The target is dihydrofolate reductase: MYHSTQVNLIAAVAKNRAIGYQNQLLFHIEADLKRFKALTLHHPIIMGRHTFLSLPHGPLPQRRNIVLSQTVPAFDGCEVATSLEAALQLCAHAPEVFIIGGASVYQQAMPFADKLYLTEVDVTSKQADAFFPPFTDWVLTNHEHFPKTSTLPTFSFNIYEK

The starting binder is a nanobody: QVQLQESGGGLVQPGGSLRLSCAASGFTFGDHMMSWVRQAPGEGREWVSGINAAGNVTDYADSVKGRFTIARDNVKNTLYLLMDSLKSDDTAVYYCAKHNRLTIYAEGRQIDSWGQGTQVTVSS

Structure prediction before any mutation:
Amino acid sequence: MYHSTQVNLIAAVAKNRAIGYQNQLLFHIEADLKRFKALTLHHPIIMGRHTFLSLPHGPLPQRRNIVLSQTVPAFDGCEVATSLEAALQLCAHAPEVFIIGGASVYQQAMPFADKLYLTEVDVTSKQADAFFPPFTDWVLTNHEHFPKTSTLPTFSFNIYEK
Amino acid sequence: QVQLQESGGGLVQPGGSLRLSCAASGFTFGDHMMSWVRQAPGEGREWVSGINAAGNVTDYADSVKGRFTIARDNVKNTLYLLMDSLKSDDTAVYYCAKHNRLTIYAEGRQIDSWGQGTQVTVSS
């Protein structure tokens, strides 16, 4: 919670909480993309510069895109904030916001977080260089399991609350 | 097989300009974030600039901001770096780098492929 605003973190993670990796978390999970859109639509999204640069088409439509940067004053179609708390202040009138990455932003957001929307993918990444923060004291409140297919590993949609 | 071939390097005087190109093949170029990375002799690799898949979002290291311009042509599968106001500190081998295809919330700047590089030398 940040004042009156619910703070949600949304991520896809591999085993050992890996979110950055060489070639292993590049699964195109259509159900996850639809879930991400359904959850975030019409809510502010907060992200770091590297996550923003990775968005294939730039700012996500029908959402306030807030990019954290200390050095770049503007990105077209976005709001820019110099810190996570500054970004959260920009969202003071919103009932909820979504933190969409990356690792540094997730870590900074954990003290404020109310819900974790995690897509947990049953793969191991030995080459991961970025990780979602530990959440061992969080309670699983929703779980939806998806078995392995010919094109996709086993994964689950999980919601954690404190 | 993924292939990245850089060209356009050379010797230039301080204040000069160069245009680097990277011809890409063996993957769907328009689906990937791309970067330029440089390595000066005896130093580690330094990220220079990046561009998203569609080409509408760019970013630069502070050391090159305002002097370098990254661009891509997704029809010709080519990445570009226009370098202006070159300094001796810009002397390096410049690499075209392909990033993994990423989900929208993965922190993914993992480079999975490199070109062979092109030498840029700025001599006084």

The site includes a strand of the target (Ile10 to Ala12), helical residues such as Asp32, Leu33 and Phe36, a helix and loop running from Arg49 to Gly58, and loops around Tyr21 and Ile100. The nanobody meets it mainly through CDR2 and CDR3. Residues are numbered sequentially along each chain, without an antibody numbering scheme.

Every structure and binding effect described here is computed, not measured. Each step alters the parent sequence, meaning the best design so far, and is judged against it.

Problem: What does E107I do in the binder's CDR3?

Solution: Predicted affinity holds steady. Glu107 hydrogen-bonds to the backbone of target Ala103, whereas isoleucine rests against target Ile19 and Tyr106, and binder Gln110 gains a hydrogen bond to the target's Tyr21 backbone. The gains may simply offset the lost bond. The parent sequence stays.

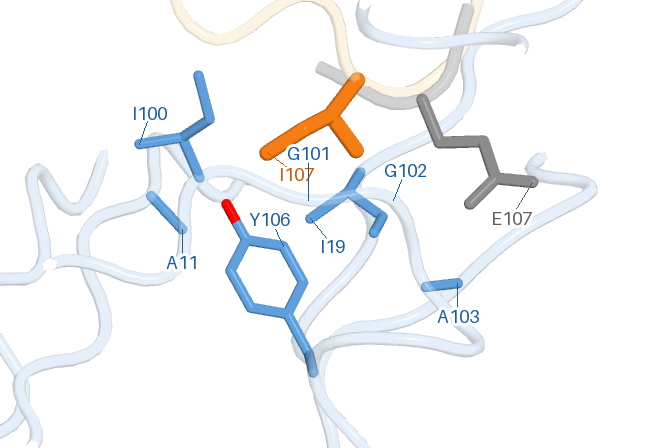
E107I near target Ile19, Ala103 and Tyr106, with the old side chain gray, the new one orange and target residues blue. Throughout, dashed lines are the polar contacts of just the one model drawn; the discussion ignores those that don't recur across predictions.

Problem: How does N100P, also in CDR3, affect the complex?

Solution: It is predicted to stabilize the complex and is carried forward. Asn100 lies against target Leu26, while proline meets Tyr21. Binder Leu102 also gains contact with target Ser54, and binder Ala106 a backbone hydrogen bond to target Thr51. Proline restricts the backbone, so it may hold the loop in a shape that suits the site.

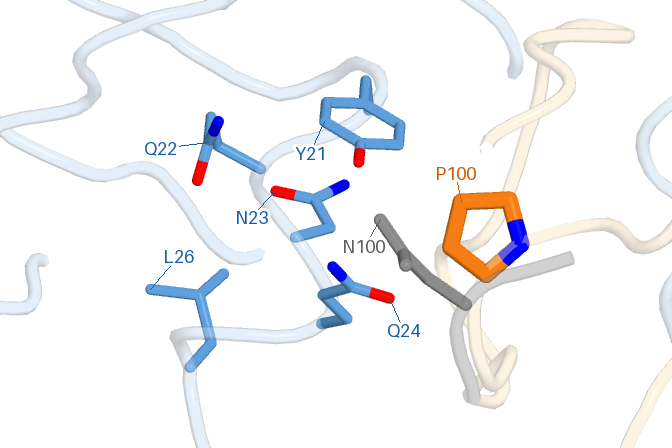
N100P with target Tyr21 and Leu26.

Problem: What follows from G50D in CDR2?

Solution: Predicted affinity falls, so glycine stays. Gly50 only grazes target Leu53, and aspartate presses against it. A larger, charged group beside this hydrophobic residue is plausibly costly. Binder Leu102 also loses its contact with target Ser54.

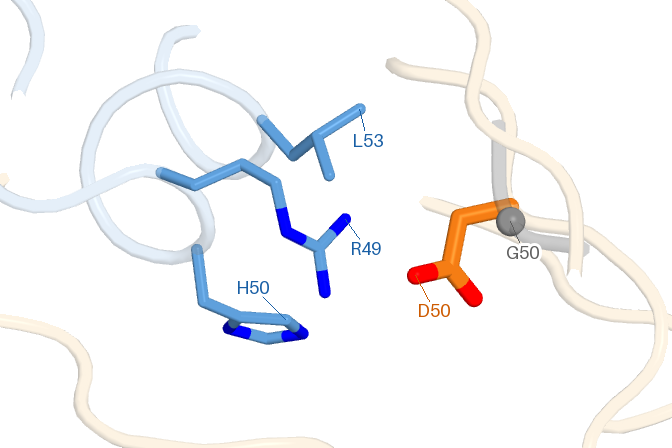
G50D with target Arg49, His50 and Leu53.

Problem: How does D59Q/A106S, spanning CDR2 and CDR3, compare with the parent sequence?

Solution: It is expected to bind about equally well, and is not kept. Asp59 forms a salt bridge with target Arg49. Glutamine instead lies along that arginine and hydrogen-bonds to its backbone, while still touching target Leu53, which may compensate. Ser106 retains alanine's backbone hydrogen bond to target Thr51 but loses the one to Ser54.

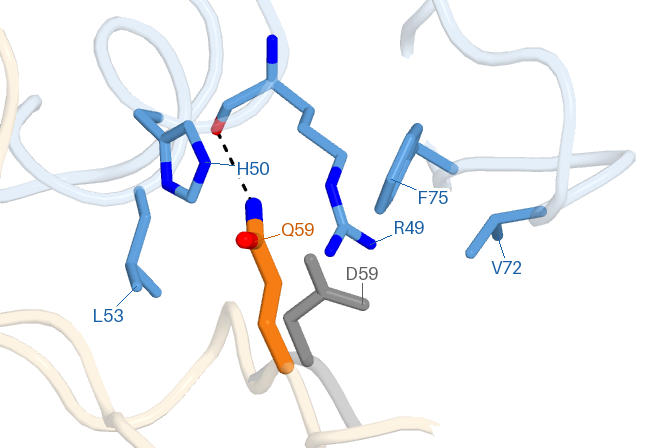
D59Q with target Arg49, His50 and Leu53.

Problem: What happens with D59Y/L102Q, in the same two loops?

Solution: This variant is expected to be a far weaker binder and is set aside. Tyr59 contacts target Arg49 and Leu53 but cannot form the salt bridge. Gln102 touches target Ser54 as leucine does, but with a polar side chain. Added contacts from binder Trp47 and Asn52 around target Leu53 do not rescue the pair. Bulk at 59, polarity at 102 or both could be responsible.

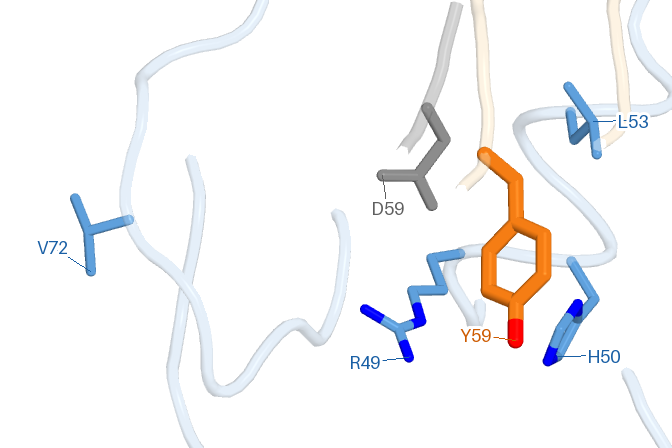
D59Y with target Arg49, Leu53 and Val72.

Problem: Does R101N in CDR3 change the picture?

Solution: Predicted affinity is essentially unchanged, and arginine stays. In the parent sequence Arg101 leans on target His28, while asparagine finds no lasting partner. That contact therefore seems to contribute little.

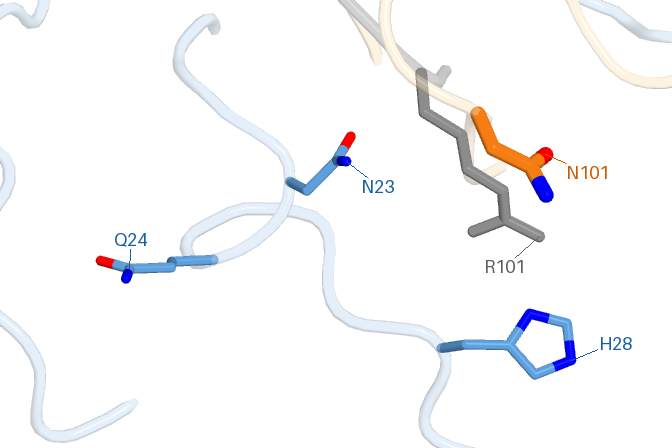
R101N with target Asn23, Gln24 and His28.

Problem: What is the effect of L102W/E107D within CDR3?

Solution: Predicted affinity rises, and both substitutions enter the parent sequence. Leu102 contacts target Ser54, and the broad tryptophan ring extends this to Leu55 and Pro56. Glu107, which here rests on target Gly102, gives way to an aspartate whose backbone hydrogen-bonds with that of target Thr51. Binder Tyr60 adds a backbone hydrogen bond to target Arg49, and binder Ile104 reaches target Asp32. Wider nonpolar contact and backbone pairing are both plausible causes, but neither substitution is tested alone.

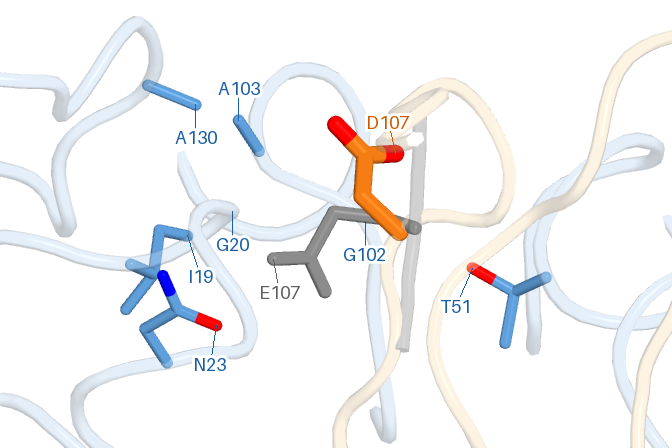
E107D with target Thr51, Gly102 and Ala103.

Problem: How does the binder respond to Y105D/A106V in CDR3?

Solution: The pair is expected neither to help nor to hurt, and is not kept. Tyr105 touches target Ile10, Ala11, Ala12 and Phe36 and hydrogen-bonds to Asp32, while aspartate retains only Ala12. Val106 just brushes target Leu26, and binder positions 106 and 107 lose their backbone bonds to target Thr51. New contacts, from binder Trp102 to target Leu33 and from binder Ile104 to target Ala12, may make up the difference.

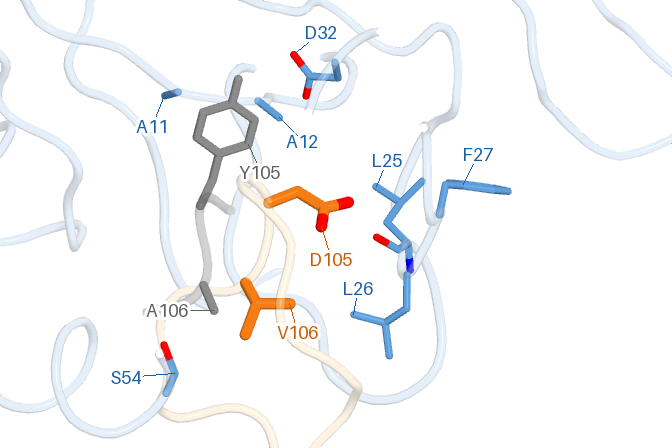
Y105D/A106V with target Ala12, Leu26 and Asp32.

Problem: What does Y105E do on its own?

Solution: Predicted affinity stays level, and the parent sequence is unchanged. Glutamate trades the tyrosine's contacts for packing against target Ala12 and Ile19, and binder Asp107 gains a hydrogen bond to the target's Ala103 backbone. The aromatic ring and its bond to target Asp32 seem to offer little net advantage.

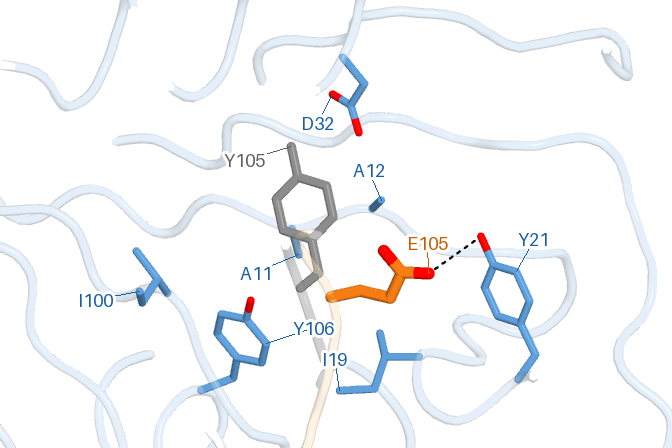
Y105E with target Ala12, Ile19 and Asp32.

Problem: How does G50L in CDR2 fare?

Solution: It is predicted to destabilize the complex severely, and glycine remains. Leucine makes fuller contact with target Leu53, and binder Ala54 reaches target His57. However, binder Val57 loses its hold on Leu53, and binder Tyr60 its backbone bond to target Arg49. Since charged and hydrophobic replacements both do worse, lack of room is the likeliest shared cause.

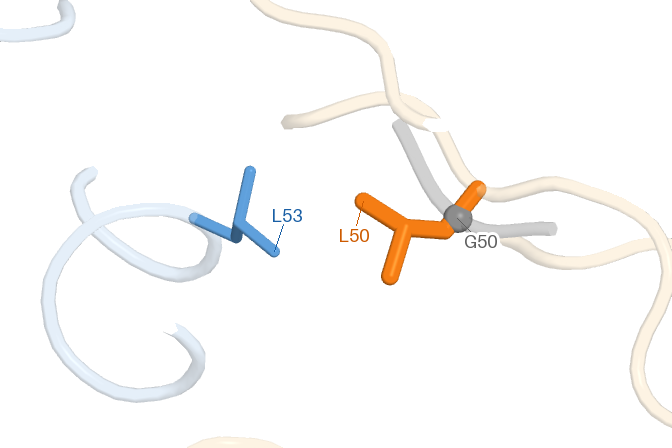
G50L with target Leu53.

Problem: What comes of A106G in CDR3?

Solution: No clear change in affinity is predicted, so alanine stays. Glycine loses the backbone hydrogen bond to target Thr51 and only skims Thr51 and Ser54, while binder Tyr105 loses contact with target Phe36. The contacts do not explain why these losses are tolerated.

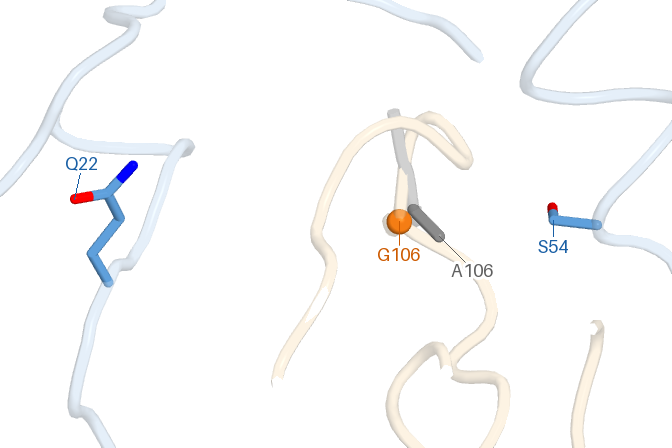
A106G with target Gln22 and Ser54.

Problem: Where does D59G/T103I, in CDR2 and CDR3, leave the binder?

Solution: The complex is predicted to be about as stable as before, and neither substitution is kept. Gly59 gives up the salt bridge to target Arg49 and most contact with Leu53. Thr103 has no persistent partner, and isoleucine scarcely reaches target Phe27. Binder Trp47 now settles against target His50 and Leu53, possibly making up for the salt bridge.

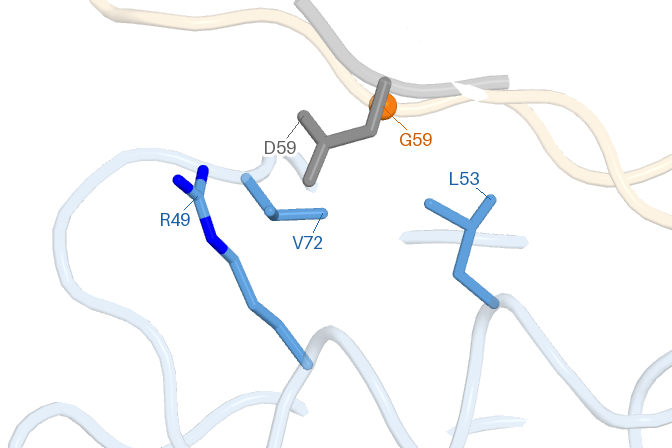
D59G with target Arg49, Leu53 and Val72.

Problem: What is the result of Y105G in CDR3?

Solution: The substitution is expected to help, and it joins the parent sequence. The tyrosine's contacts disappear, including its hydrogen bond to target Asp32, but Gly105 pairs backbone to backbone with target Ile100. Binder Trp102 now reaches target Phe36, and binder Ile104 reaches target Ile10 and Ala11, all former partners of the tyrosine. Binder Tyr60 loses its bond to target Arg49. Removing the side chain probably lets the loop sit closer, with its neighbors taking over the packing.

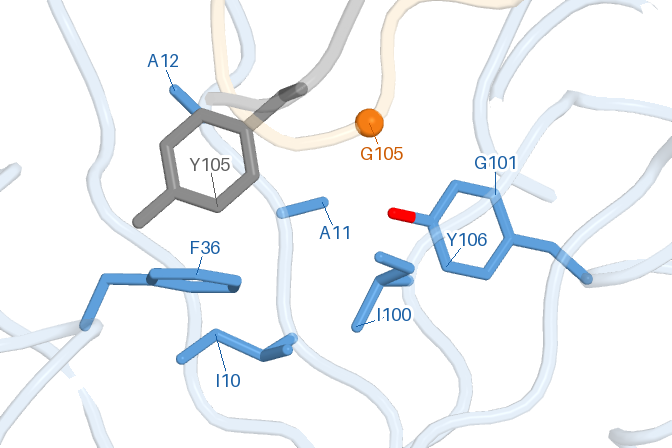
Y105G with target Ile10, Ala11, Phe36 and Ile100.

Problem: What does G105D do at that same position?

Solution: It is expected to hurt, so glycine is retained. Aspartate touches target Ala11, Ala12 and Ile19, but the backbone bond to target Ile100 is lost, as is the one between binder Ile104 and target Ala12. Hydrogen bonds gained from binder Tyr60 and Arg101 to target Arg49 and His28, respectively, do not compensate. A side chain here appears to obstruct close backbone pairing.

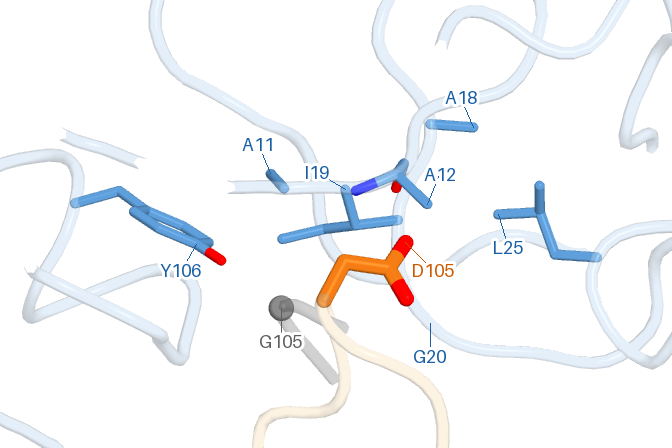
G105D with target Ala11, Ala12 and Ile19.

Problem: How does T103R in CDR3 compare?

Solution: Predicted affinity is much the same, and threonine stays. Thr103 lightly touches target Gly20 and Phe27. Arginine hydrogen-bonds to the target's Ile19 backbone and lies against Tyr21 and Leu26, while binder Tyr60 and Ile111 gain backbone bonds to the target. The cost of immobilizing a long, charged side chain may cancel these gains.

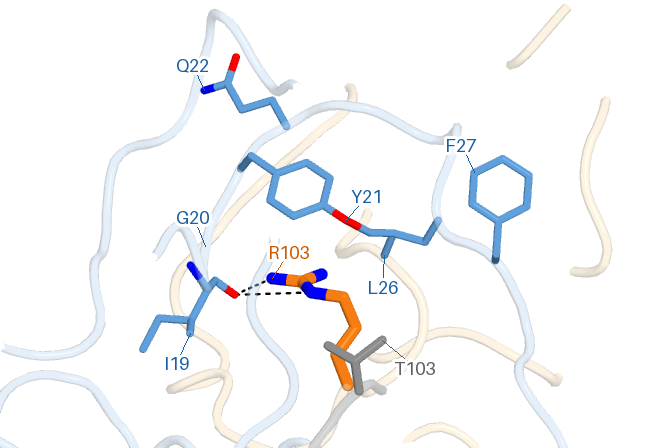
T103R with target Ile19, Tyr21 and Leu26.

Problem: What effect does A54S have in CDR2?

Solution: The variant is expected to be neither a stronger nor a weaker binder, and is not kept. Serine preserves alanine's backbone pairing with target Pro56 and adds a side-chain hydrogen bond to that residue's backbone. The hydroxyl may gain little by exchanging water for this partner.

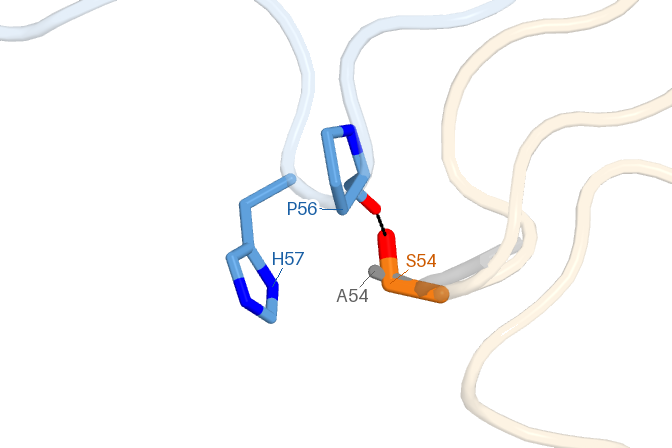
A54S with target Pro56 and His57.

The best design overall carries N100P/L102W/Y105G/E107D. It is predicted to bind far more strongly than the starting nanobody, and its interface is modelled with confidence.

Its sequence is: QVQLQESGGGLVQPGGSLRLSCAASGFTFGDHMMSWVRQAPGEGREWVSGINAAGNVTDYADSVKGRFTIARDNVKNTLYLLMDSLKSDDTAVYYCAKHPRWTIGADGRQIDSWGQGTQVTVSS

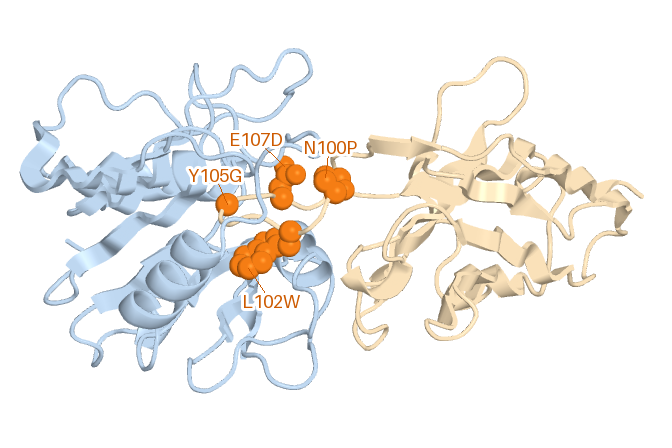
The whole complex, with the target pale blue, the binder pale orange and side chains that differ from the start as orange spheres.

Against this target, the predictions favor a CDR3 that combines hydrophobic packing with close backbone pairing. A large aromatic, Trp102, covers target Phe36 and Ser54 to Pro56, and the branched Ile104 fits against target Ile10, Ala11, Leu33 and Phe36. Proline is favored at binder position 100, and glycine at 105, where the backbone meets target Ile100. Binder Ala106 and Asp107 bond through their backbones to target Thr51, although Asp107 and Trp102 are supported only as a pair.

In CDR2, the favored design has Asn52, Ala54 and Asn56 hydrogen-bonding to the target backbone from Leu55 to His57, and Val57 against target Phe52 and Leu53. Binder Asp59 pairs with target Arg49, though that salt bridge appears replaceable. The predictions argue against replacing the glycines at binder positions 50 and 105, and against combining Tyr59 with Gln102. Extra side-chain hydrogen bonds at binder positions 54 and 103 bring no predicted gain.